Mutating a minibinder against an Arcobacteraceae N-acetyltransferase domain-containing protein

The target is an N-acetyltransferase domain-containing protein from Arcobacteraceae.

Target sequence: MNLQFKELQKEDIKEVILLINQAYRGEKKDKAWTTESHILDGIRVNEDMMEEILKEKETKTYIAKIDNKIVGTIQVKLDGESIHVGLFAVDTKSQASGIGKKLLEFAENSATKLWQKSIFLIEVISTRTELMQYYIRRGYQNTNSFIEFPKSEHWTPNTNEELKLLVLKKTI

Starting minibinder sequence: MTREELNREYAQMWRALEEAGVPDPPEWSEEARELAREIWERILRWDGSEEEAREILRLMRELMELLLR

A model of the two together, with the target as the first chain:
């Protein structure tokens, strides 16, 4: 397995969008265990959103590739004294191989080096217990801080549950 | 016990499971997954009661015993 980590380029956008939307909106029967399809309708990202992300000076998107195929992606964004982690997705066929752990570590180390900051924040839908446990297992800690779930024209809640984001924090 | 100490104990449980090579939750039995959900829900609603903190810690030990045997 020839696993490589790279920074997202414009030519990668179409492929990475499919990966992200499958991971976040795929069916549980397709082993998309990080899916939000039971909570949200719509898409997670489109080309316009990803192109704007590439223009942001304080945002980096990294991809994992095996044999020239994108199998994972993760975004880090500097916001003041903290680095925010998001858009984290791993191909469902590759999730058992530890790629997610390696990609997360790569992004954390790269962002720490790039921006000279040590505080990482992740916001997780508070009802996504198993996803939150995944990050805690990777060294993130529960802050008991909640923020309102962001609104977007690209997705709509499909549940009556109040959606909030729990903030998890890791200091490296 | 403080909120920070409880959160630290919870993080330590997950670190121990990682060191033991326990797979991620989707591969766990339904019993283990439900116990993990209950532990988390109790942590979120915990009001500082020492009695409840002891129960949460007991449930965490039960989860680790279930997953590490």
């Amino acid at each position: 397995m020839n696993l490589q980590f790279k920074e997202l380029q414009k030519e990668d956008i179409k492929e990475v969008i499919l990966l992200i939307n499958q991971a976040y909106r795929g069916e549980k029967k397709d082993k998309a265990w990080t899916t939000e399809s039971h909570i949200l309708d719509g898409i997670r990202v489109n080309e316009d959103m990803m192109e704007e992300i590439l223009k942001e000076k304080e945002t980096k998107t990294y991809i994992a590739k095996i044999d020239n195929k994108i199998v994972g992606t993760i975004q880090v964004k500097l916001d003041g004294e903290s680095i925010h982690v998001g858009l984290f997705a791993v191909d469902t066929k590759s999730q058992a191989s530890g790629i997610g752990k390696k990609l997360l570590e790569f992004a954390e180390n790269s962002a720490t080096k790039l921006w000279q900051k040590s505080i990482f924040l992740i916001e997780v839908i508070s009802t996504r217990t198993e996803l939150m446990q995944y990050y805690i297992r990777r060294g993130y800690q529960n802050t008991n801080s909640f923020i309102e779930f962001p609104k977007s024209e690209h997705w709509t809640p499909n549940t009556n549950e109040e959606l909030k984001l729990l903030v998890l924090k890791k200091t490296i | 016990m403080t909120r920070e100490e409880l959160n630290r104990e919870y993080a330590q449980m997950w670190r121990a499971l990682e060191e033991a090579g326990v797979p991620d939750p989707p591969e766990w039995s339904e019993e283990a997954r439900e116990l993990a959900r209950e532990i988390w829900e109790r942590i979120l609603r915990w009001d500082g009661s020492e009695e409840e903190a002891r129960e949460i810690l007991r449930l965490m030990r039960e989860l680790m015993e279930l997953l590490l045997r």

All structures here are predicted, and every binding outcome is computed from their interfaces rather than measured.

The first step is L17R/R33E/I43V, and predicted binding is reduced. In the starting design, the backbone of Leu17 in helix 1 hydrogen-bonds to target Arg137, while in helix 2 Arg33 forms a salt bridge with target Glu130 and Ile43 grazes target Asn142. The mutant cannot be placed reliably on the target. Reversing the charge at position 33 could turn attraction into repulsion, but this step does not separate that from the other mutations. The starting design remains the parent, the best design so far and the one on which the next mutation is made.

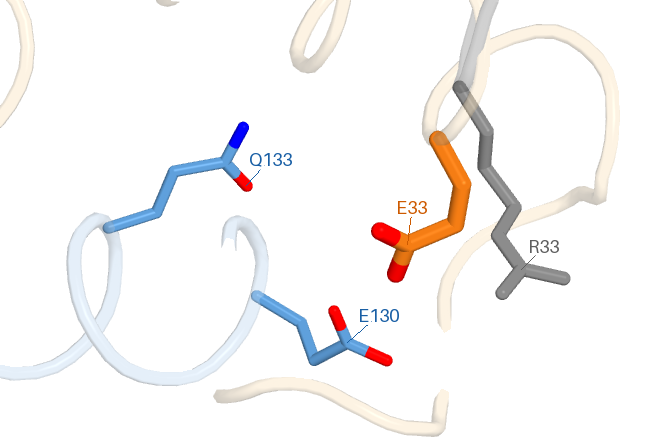
R33E is shown with target Glu130 and Gln133, with the old side chain in gray, the new one in orange and the target's residues in blue. The close-ups each come from a single predicted structure, whose polar contacts are dashed; some don't hold up in repeat predictions, and the text doesn't count them.

With Y10D, predicted binding is essentially unchanged. Tyr10, in binder helix 1, rests against target Ile136, and the much shorter aspartate only just reaches it. Giving up an aromatic ring beside a hydrophobic side chain costs surprisingly little, which suggests that the ring is dispensable in this parent. There is no gain either, so Tyr10 stays.

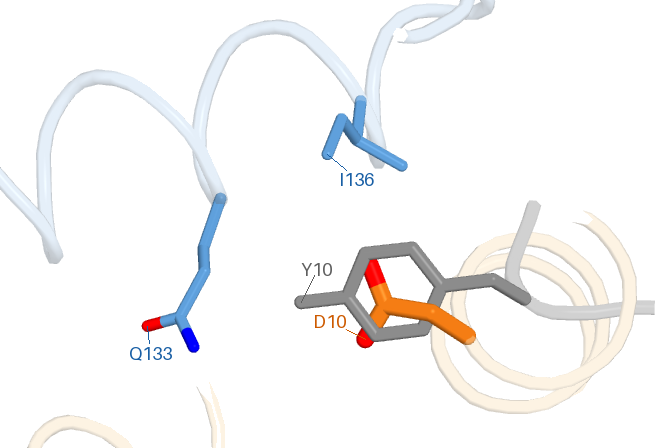
Y10D is shown with target Gln133 and Ile136.

Next comes R37V, and the modelled interaction gets weaker. Arg37, in binder helix 2, makes only glancing contact with target Thr129, yet the valine mutant has no dependable binding mode. So light a contact hardly explains the loss. Valine is branched at its beta carbon and suits a helix less well than arginine, so the cost may lie within the binder. The parent is kept.

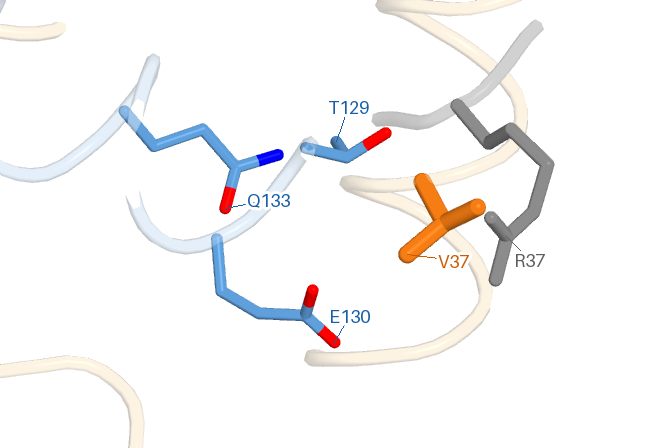
R37V is shown with target Thr129, Glu130 and Gln133.

W28F is expected to enhance affinity greatly. Trp28 sits in the loop between binder helices 1 and 2 and has no consistent contact with the target, whereas phenylalanine brushes target Gln133 and Arg137. Other gains appear away from the mutation: binder Pro25 now packs against target Trp33, and binder Trp40 hydrogen-bonds to the backbone of target Ser126. The smaller ring probably lets the loop and helix 2 seat better, since its own contacts are so light. The W28F design becomes the parent.

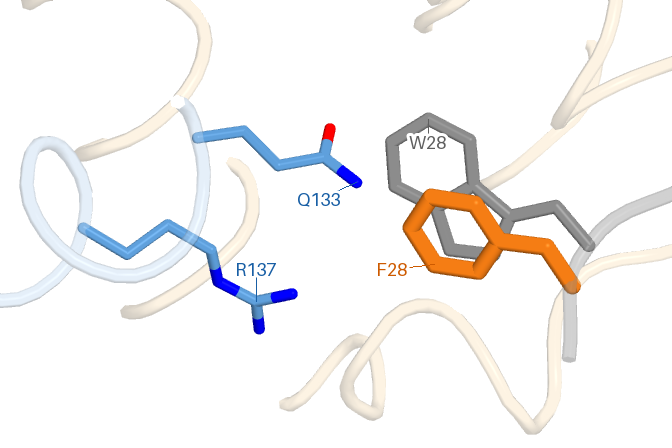
W28F is shown with target Gln133 and Arg137.

On this new parent, L44S makes predicted binding much weaker. Leu44, in binder helix 2, lies at the edge of contact with target Ser126 and Phe146, and with serine there the prediction finds no convincing complex. A small polar side chain would leave the space beside the target's phenyl ring unfilled and might loosen the binder's own packing. The leucine is retained.

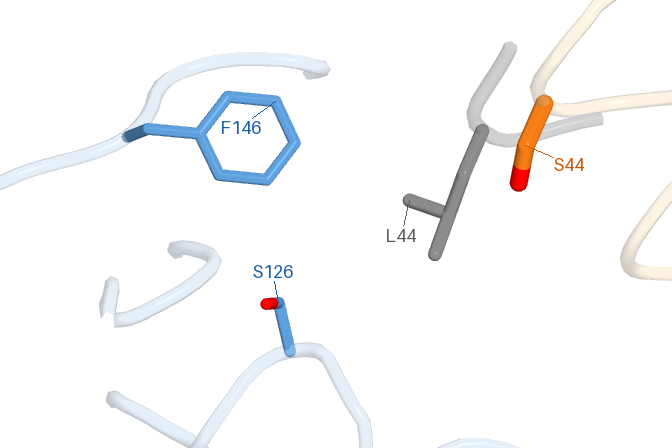
L44S is shown with target Ser126 and Phe146.

The combination A11R/V22I/D24P sharply reduces predicted binding. In the parent, Ala11 of helix 1 just touches target Ile136. In the binder loop, the Val22 backbone hydrogen-bonds to target Arg137, and Asp24 lies against target Tyr134 while forming salt bridges with target Arg137 and Arg138. The mutant's position on the target is uncertain. Proline removes the charge at position 24 and restricts the backbone, and arginine may be too large for position 11, but no single mutation can be blamed. None is carried forward.

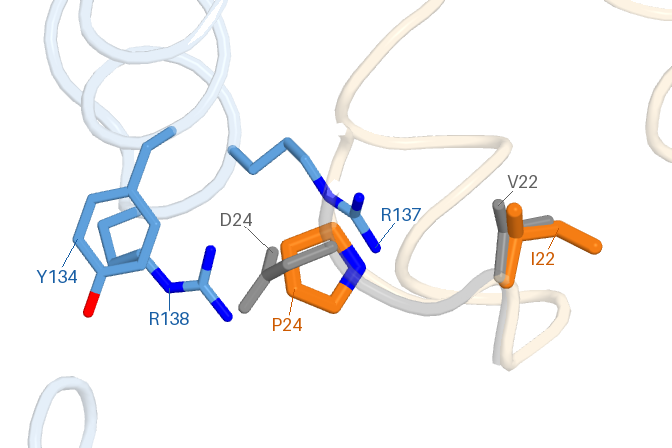
D24P and V22I are shown with target Tyr134, Arg137 and Arg138, with the variant laid onto the parent's pose.

With E18D, predicted binding is improved. Glu18, in binder helix 1, forms salt bridges with target Lys101, Arg137 and Arg138. Aspartate, one methylene shorter, gives up the lysine but keeps the arginines and packs against target Arg137. Elsewhere, the salt bridges from binder Asp24 to target Arg138 and from binder Arg33 to target Glu130 disappear. The shorter acid may fit more snugly in this parent, although the contacts do not clearly account for the gain. E18D joins W28F in the parent.

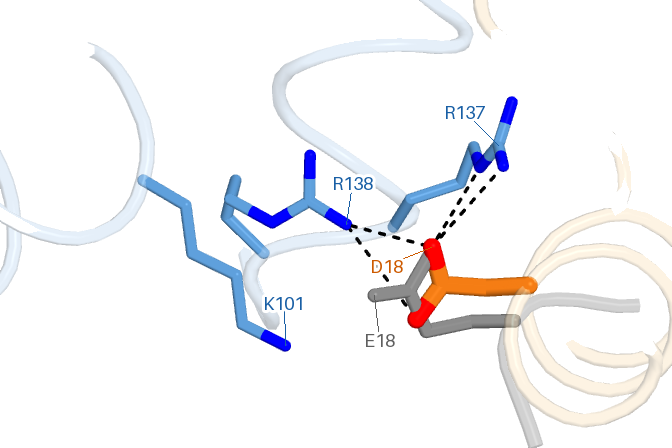
E18D is shown with target Lys101, Arg137 and Arg138.

The next step is N7D/Q12E/R15N, all in binder helix 1, and the modelled interaction gets stronger. Asn7 packs against and hydrogen-bonds to target Asn142, whereas Asp7 hydrogen-bonds to target Asn144. Position 12 has no stable contact before or after. Arg15 hydrogen-bonds to the backbone of target Ile136 and Tyr140, while Asn15 only skims target Ile136 and Arg137. Over in helix 2, binder Leu44 gains packing against target Thr127. Each mutation makes the helix more negative, which may suit the target's basic patch, but their separate contributions are unknown. All three pass into the parent.

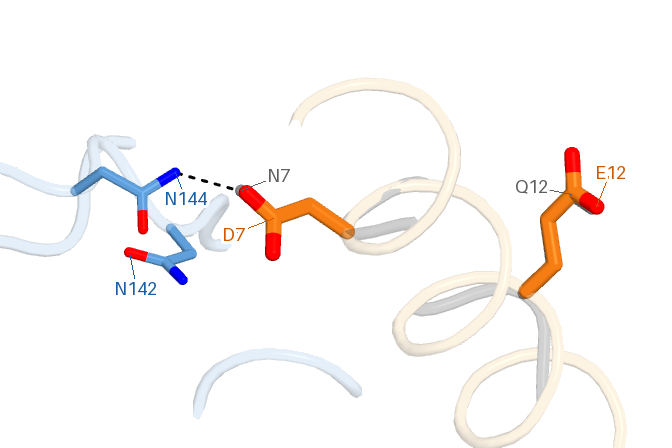
N7D and Q12E are shown with target Asn142 and Asn144.

L44I is expected to reduce affinity substantially. Binder Leu44 now fits against target Ser126, Thr127 and Phe146, whereas isoleucine makes only marginal contact, with target Asn142 and Leu166. Binder Trp40 loses its hydrogen bond to the target Ser126 backbone and picks up packing with target Ile136 and Asn142. Binder Pro25 leaves target Gln133, and binder Arg33 regains its salt bridge with target Glu130. Moving the side chain's branch closer to the backbone appears to shift the binder into a less favorable seating. Together with L44S, this suggests that the site needs leucine's shape as well as its hydrophobicity. The parent stands.

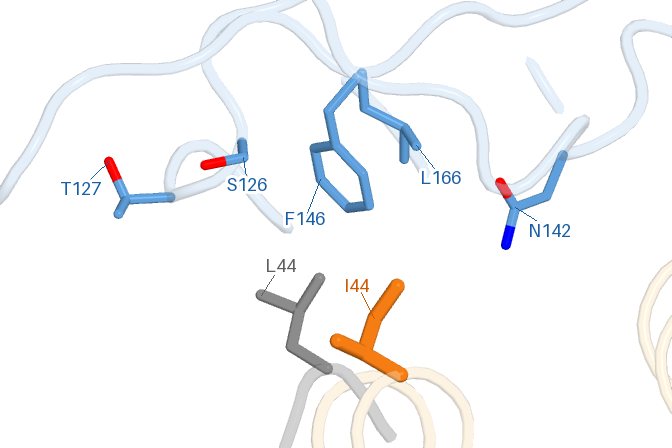
L44I is shown with target Ser126, Thr127, Asn142, Phe146 and Leu166.

Predicted binding is much weaker with R3N/P26V/A36W. In the parent, Arg3 of helix 1 lies against target Asn144, Pro26 in the loop packs against target Trp33, and Ala36 of helix 2 lightly touches target Thr129. No reliable arrangement emerges for the mutant. Tryptophan may crowd a spot where alanine already reaches the target, and the other mutations both replace packing side chains, so any of them could contribute. The set is dropped.

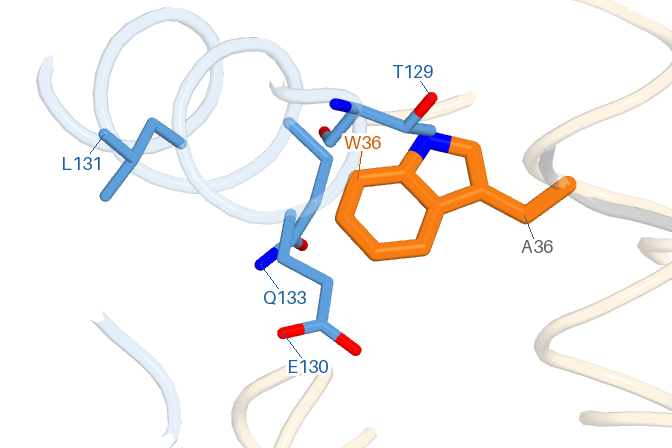
A36W is shown with target Thr129, Glu130, Leu131 and Gln133, with the variant laid onto the parent's pose.

D18E restores the original glutamate and leaves predicted binding about the same. The longer side chain reaches target Lys101 again, keeps the salt bridges to target Arg137 and Arg138, and still packs against Arg137, while binder Leu44 loses its packing with target Ser126. The earlier advantage of aspartate therefore seems to depend on the surrounding sequence, and here either acid serves. The parent keeps Asp18.

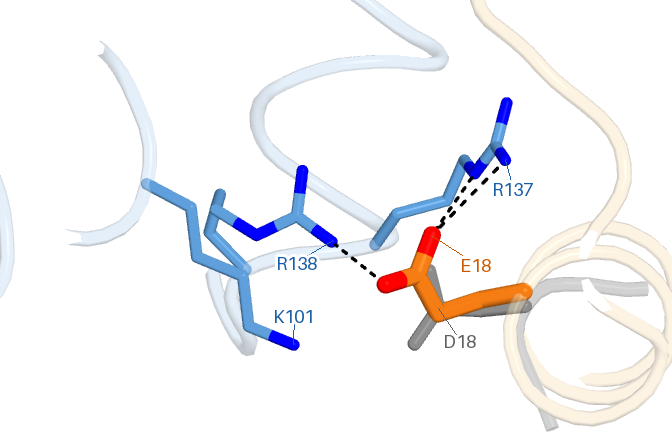
D18E is shown with target Lys101, Arg137 and Arg138.

When R33E is made on its own, the modelled interaction gets far weaker. Neither arginine nor glutamate at this helix 2 position holds a steady contact with the target in this background, so no broken salt bridge explains the result. What changes is that binder Pro25 loses its packing against target Glu130 and Gln133. One plausible reading is that a negative charge in the neighborhood of target Glu130 is repelled and displaces the binder loop, which would also fit the first step. Arg33 stays.

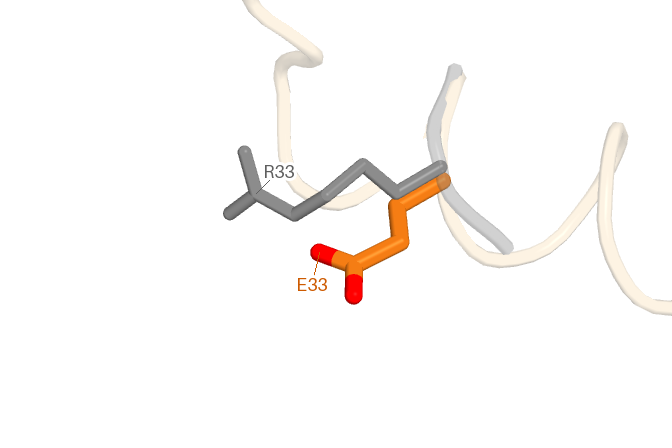
R33E is shown with the parent laid onto the variant's pose, with no target residue close enough to be drawn.

Y10K greatly reduces predicted binding. Binder Tyr10 still rests against target Ile136, and the lysine mutant has no well-defined placement. Loss of the ring alone is an unlikely explanation, because aspartate is tolerated here in the starting design. Lysine's positive charge or its length may be the difficulty, or the present parent may rely on the tyrosine more than the earlier one does. The mutation is not kept.

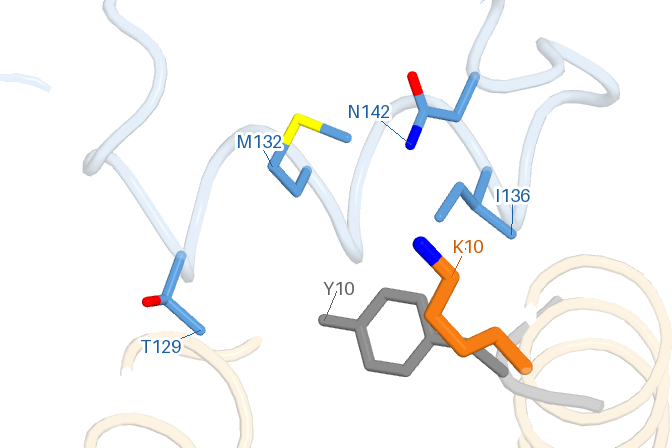
Y10K is shown with target Thr129, Met132, Ile136 and Asn142, with the variant laid onto the parent's pose.

With P26L, predicted binding is far weaker. Pro26, in the binder loop, lies against target Trp33, and the leucine mutant yields no trustworthy complex. Proline rings pack well against aromatic faces and also constrain the backbone. Leucine is hydrophobic too, but probably reproduces neither the fit nor the loop shape. The result also suggests that losing this proline could have contributed to the outcome of R3N/P26V/A36W. The parent is unchanged.

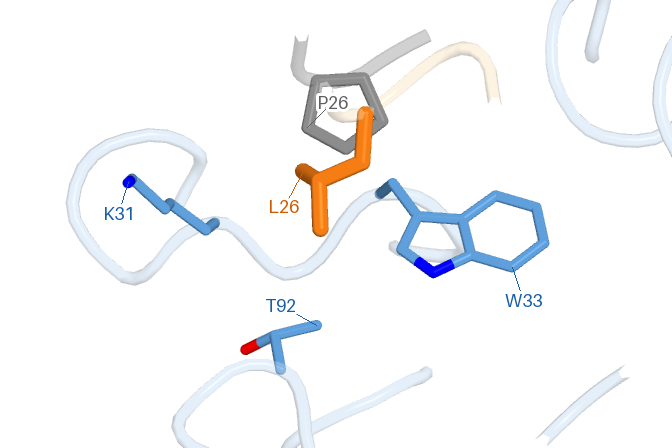
P26L is shown with target Lys31, Trp33 and Thr92.

Y10F/A36S/W40Y is expected to reduce affinity by a wide margin. In the parent, Tyr10 packs against target Ile136 and Ala36 grazes target Thr129. Binder Trp40, in helix 2, lies across target Thr127, Thr129, Met132 and Leu166 and hydrogen-bonds to the backbone of target Ser126. The mutant cannot be positioned with confidence. Tyrosine would struggle to match both the breadth of the indole and the placement of its NH, so W40Y is a reasonable suspect, although it is not tested alone. These mutations are discarded.

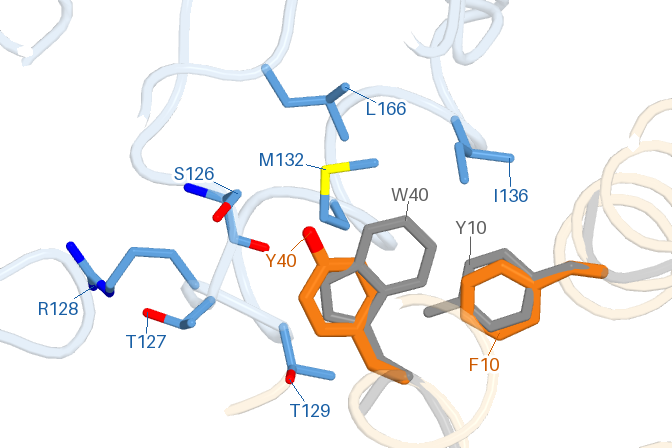
W40Y and Y10F are shown with target Ser126, Thr127, Thr129, Met132, Ile136 and Leu166, with the variant laid onto the parent's pose.

The best design overall carries N7D/Q12E/R15N/E18D/W28F. Its predicted binding is much stronger than that of the starting design, and its interface is modelled with confidence.

Final minibinder sequence: MTREELDREYAEMWNALDEAGVPDPPEFSEEARELAREIWERILRWDGSEEEAREILRLMRELMELLLR

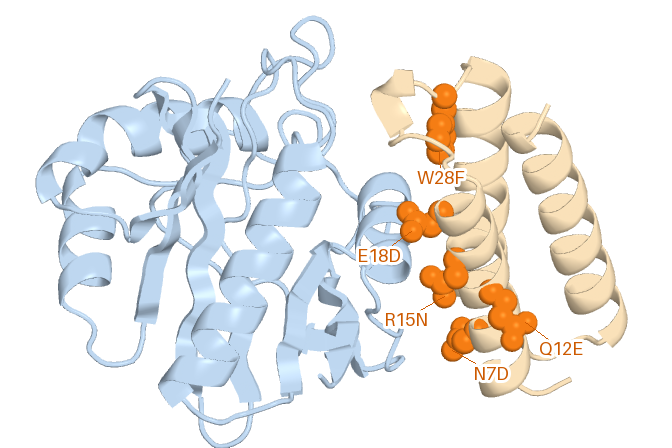
The whole final complex is shown with the target in pale blue, the binder in pale orange and the side chains that differ from the start as orange spheres.

Against this target, the predictions favor a binder whose first helix presents an acid at position 18, either aspartate or glutamate, to target Arg137 and Arg138. Alongside it, the aromatic binder residues Tyr10 and Trp14 cover target Ile136, with the tryptophan, which is never varied, also reaching target Gln133 and Arg137. Binder Arg3 and Asp7 meet target Asn144, and the more negative set of Asp7, Glu12 and Asn15 is favored as a group.

In the binder loop, the favored arrangement offers the backbone of Val22 and Pro23 to target Arg137, sets Asp24 against target Tyr134, and lays Pro25 and Pro26 against target Trp33, with phenylalanine preferred to tryptophan at position 28. In helix 2, it places the broad ring of Trp40 and the hydrophobic Leu44 over the target surface formed by Ser126, Thr127, Thr129, Met132, Phe146 and Leu166.

The predictions disfavor lysine at binder position 10, leucine at 26, glutamate at 33, valine at 37, and serine or isoleucine at 44. They also argue for care with residues that have little direct contact, since positions 28 and 33 both have large effects on predicted binding, apparently by changing how their neighbors meet the target.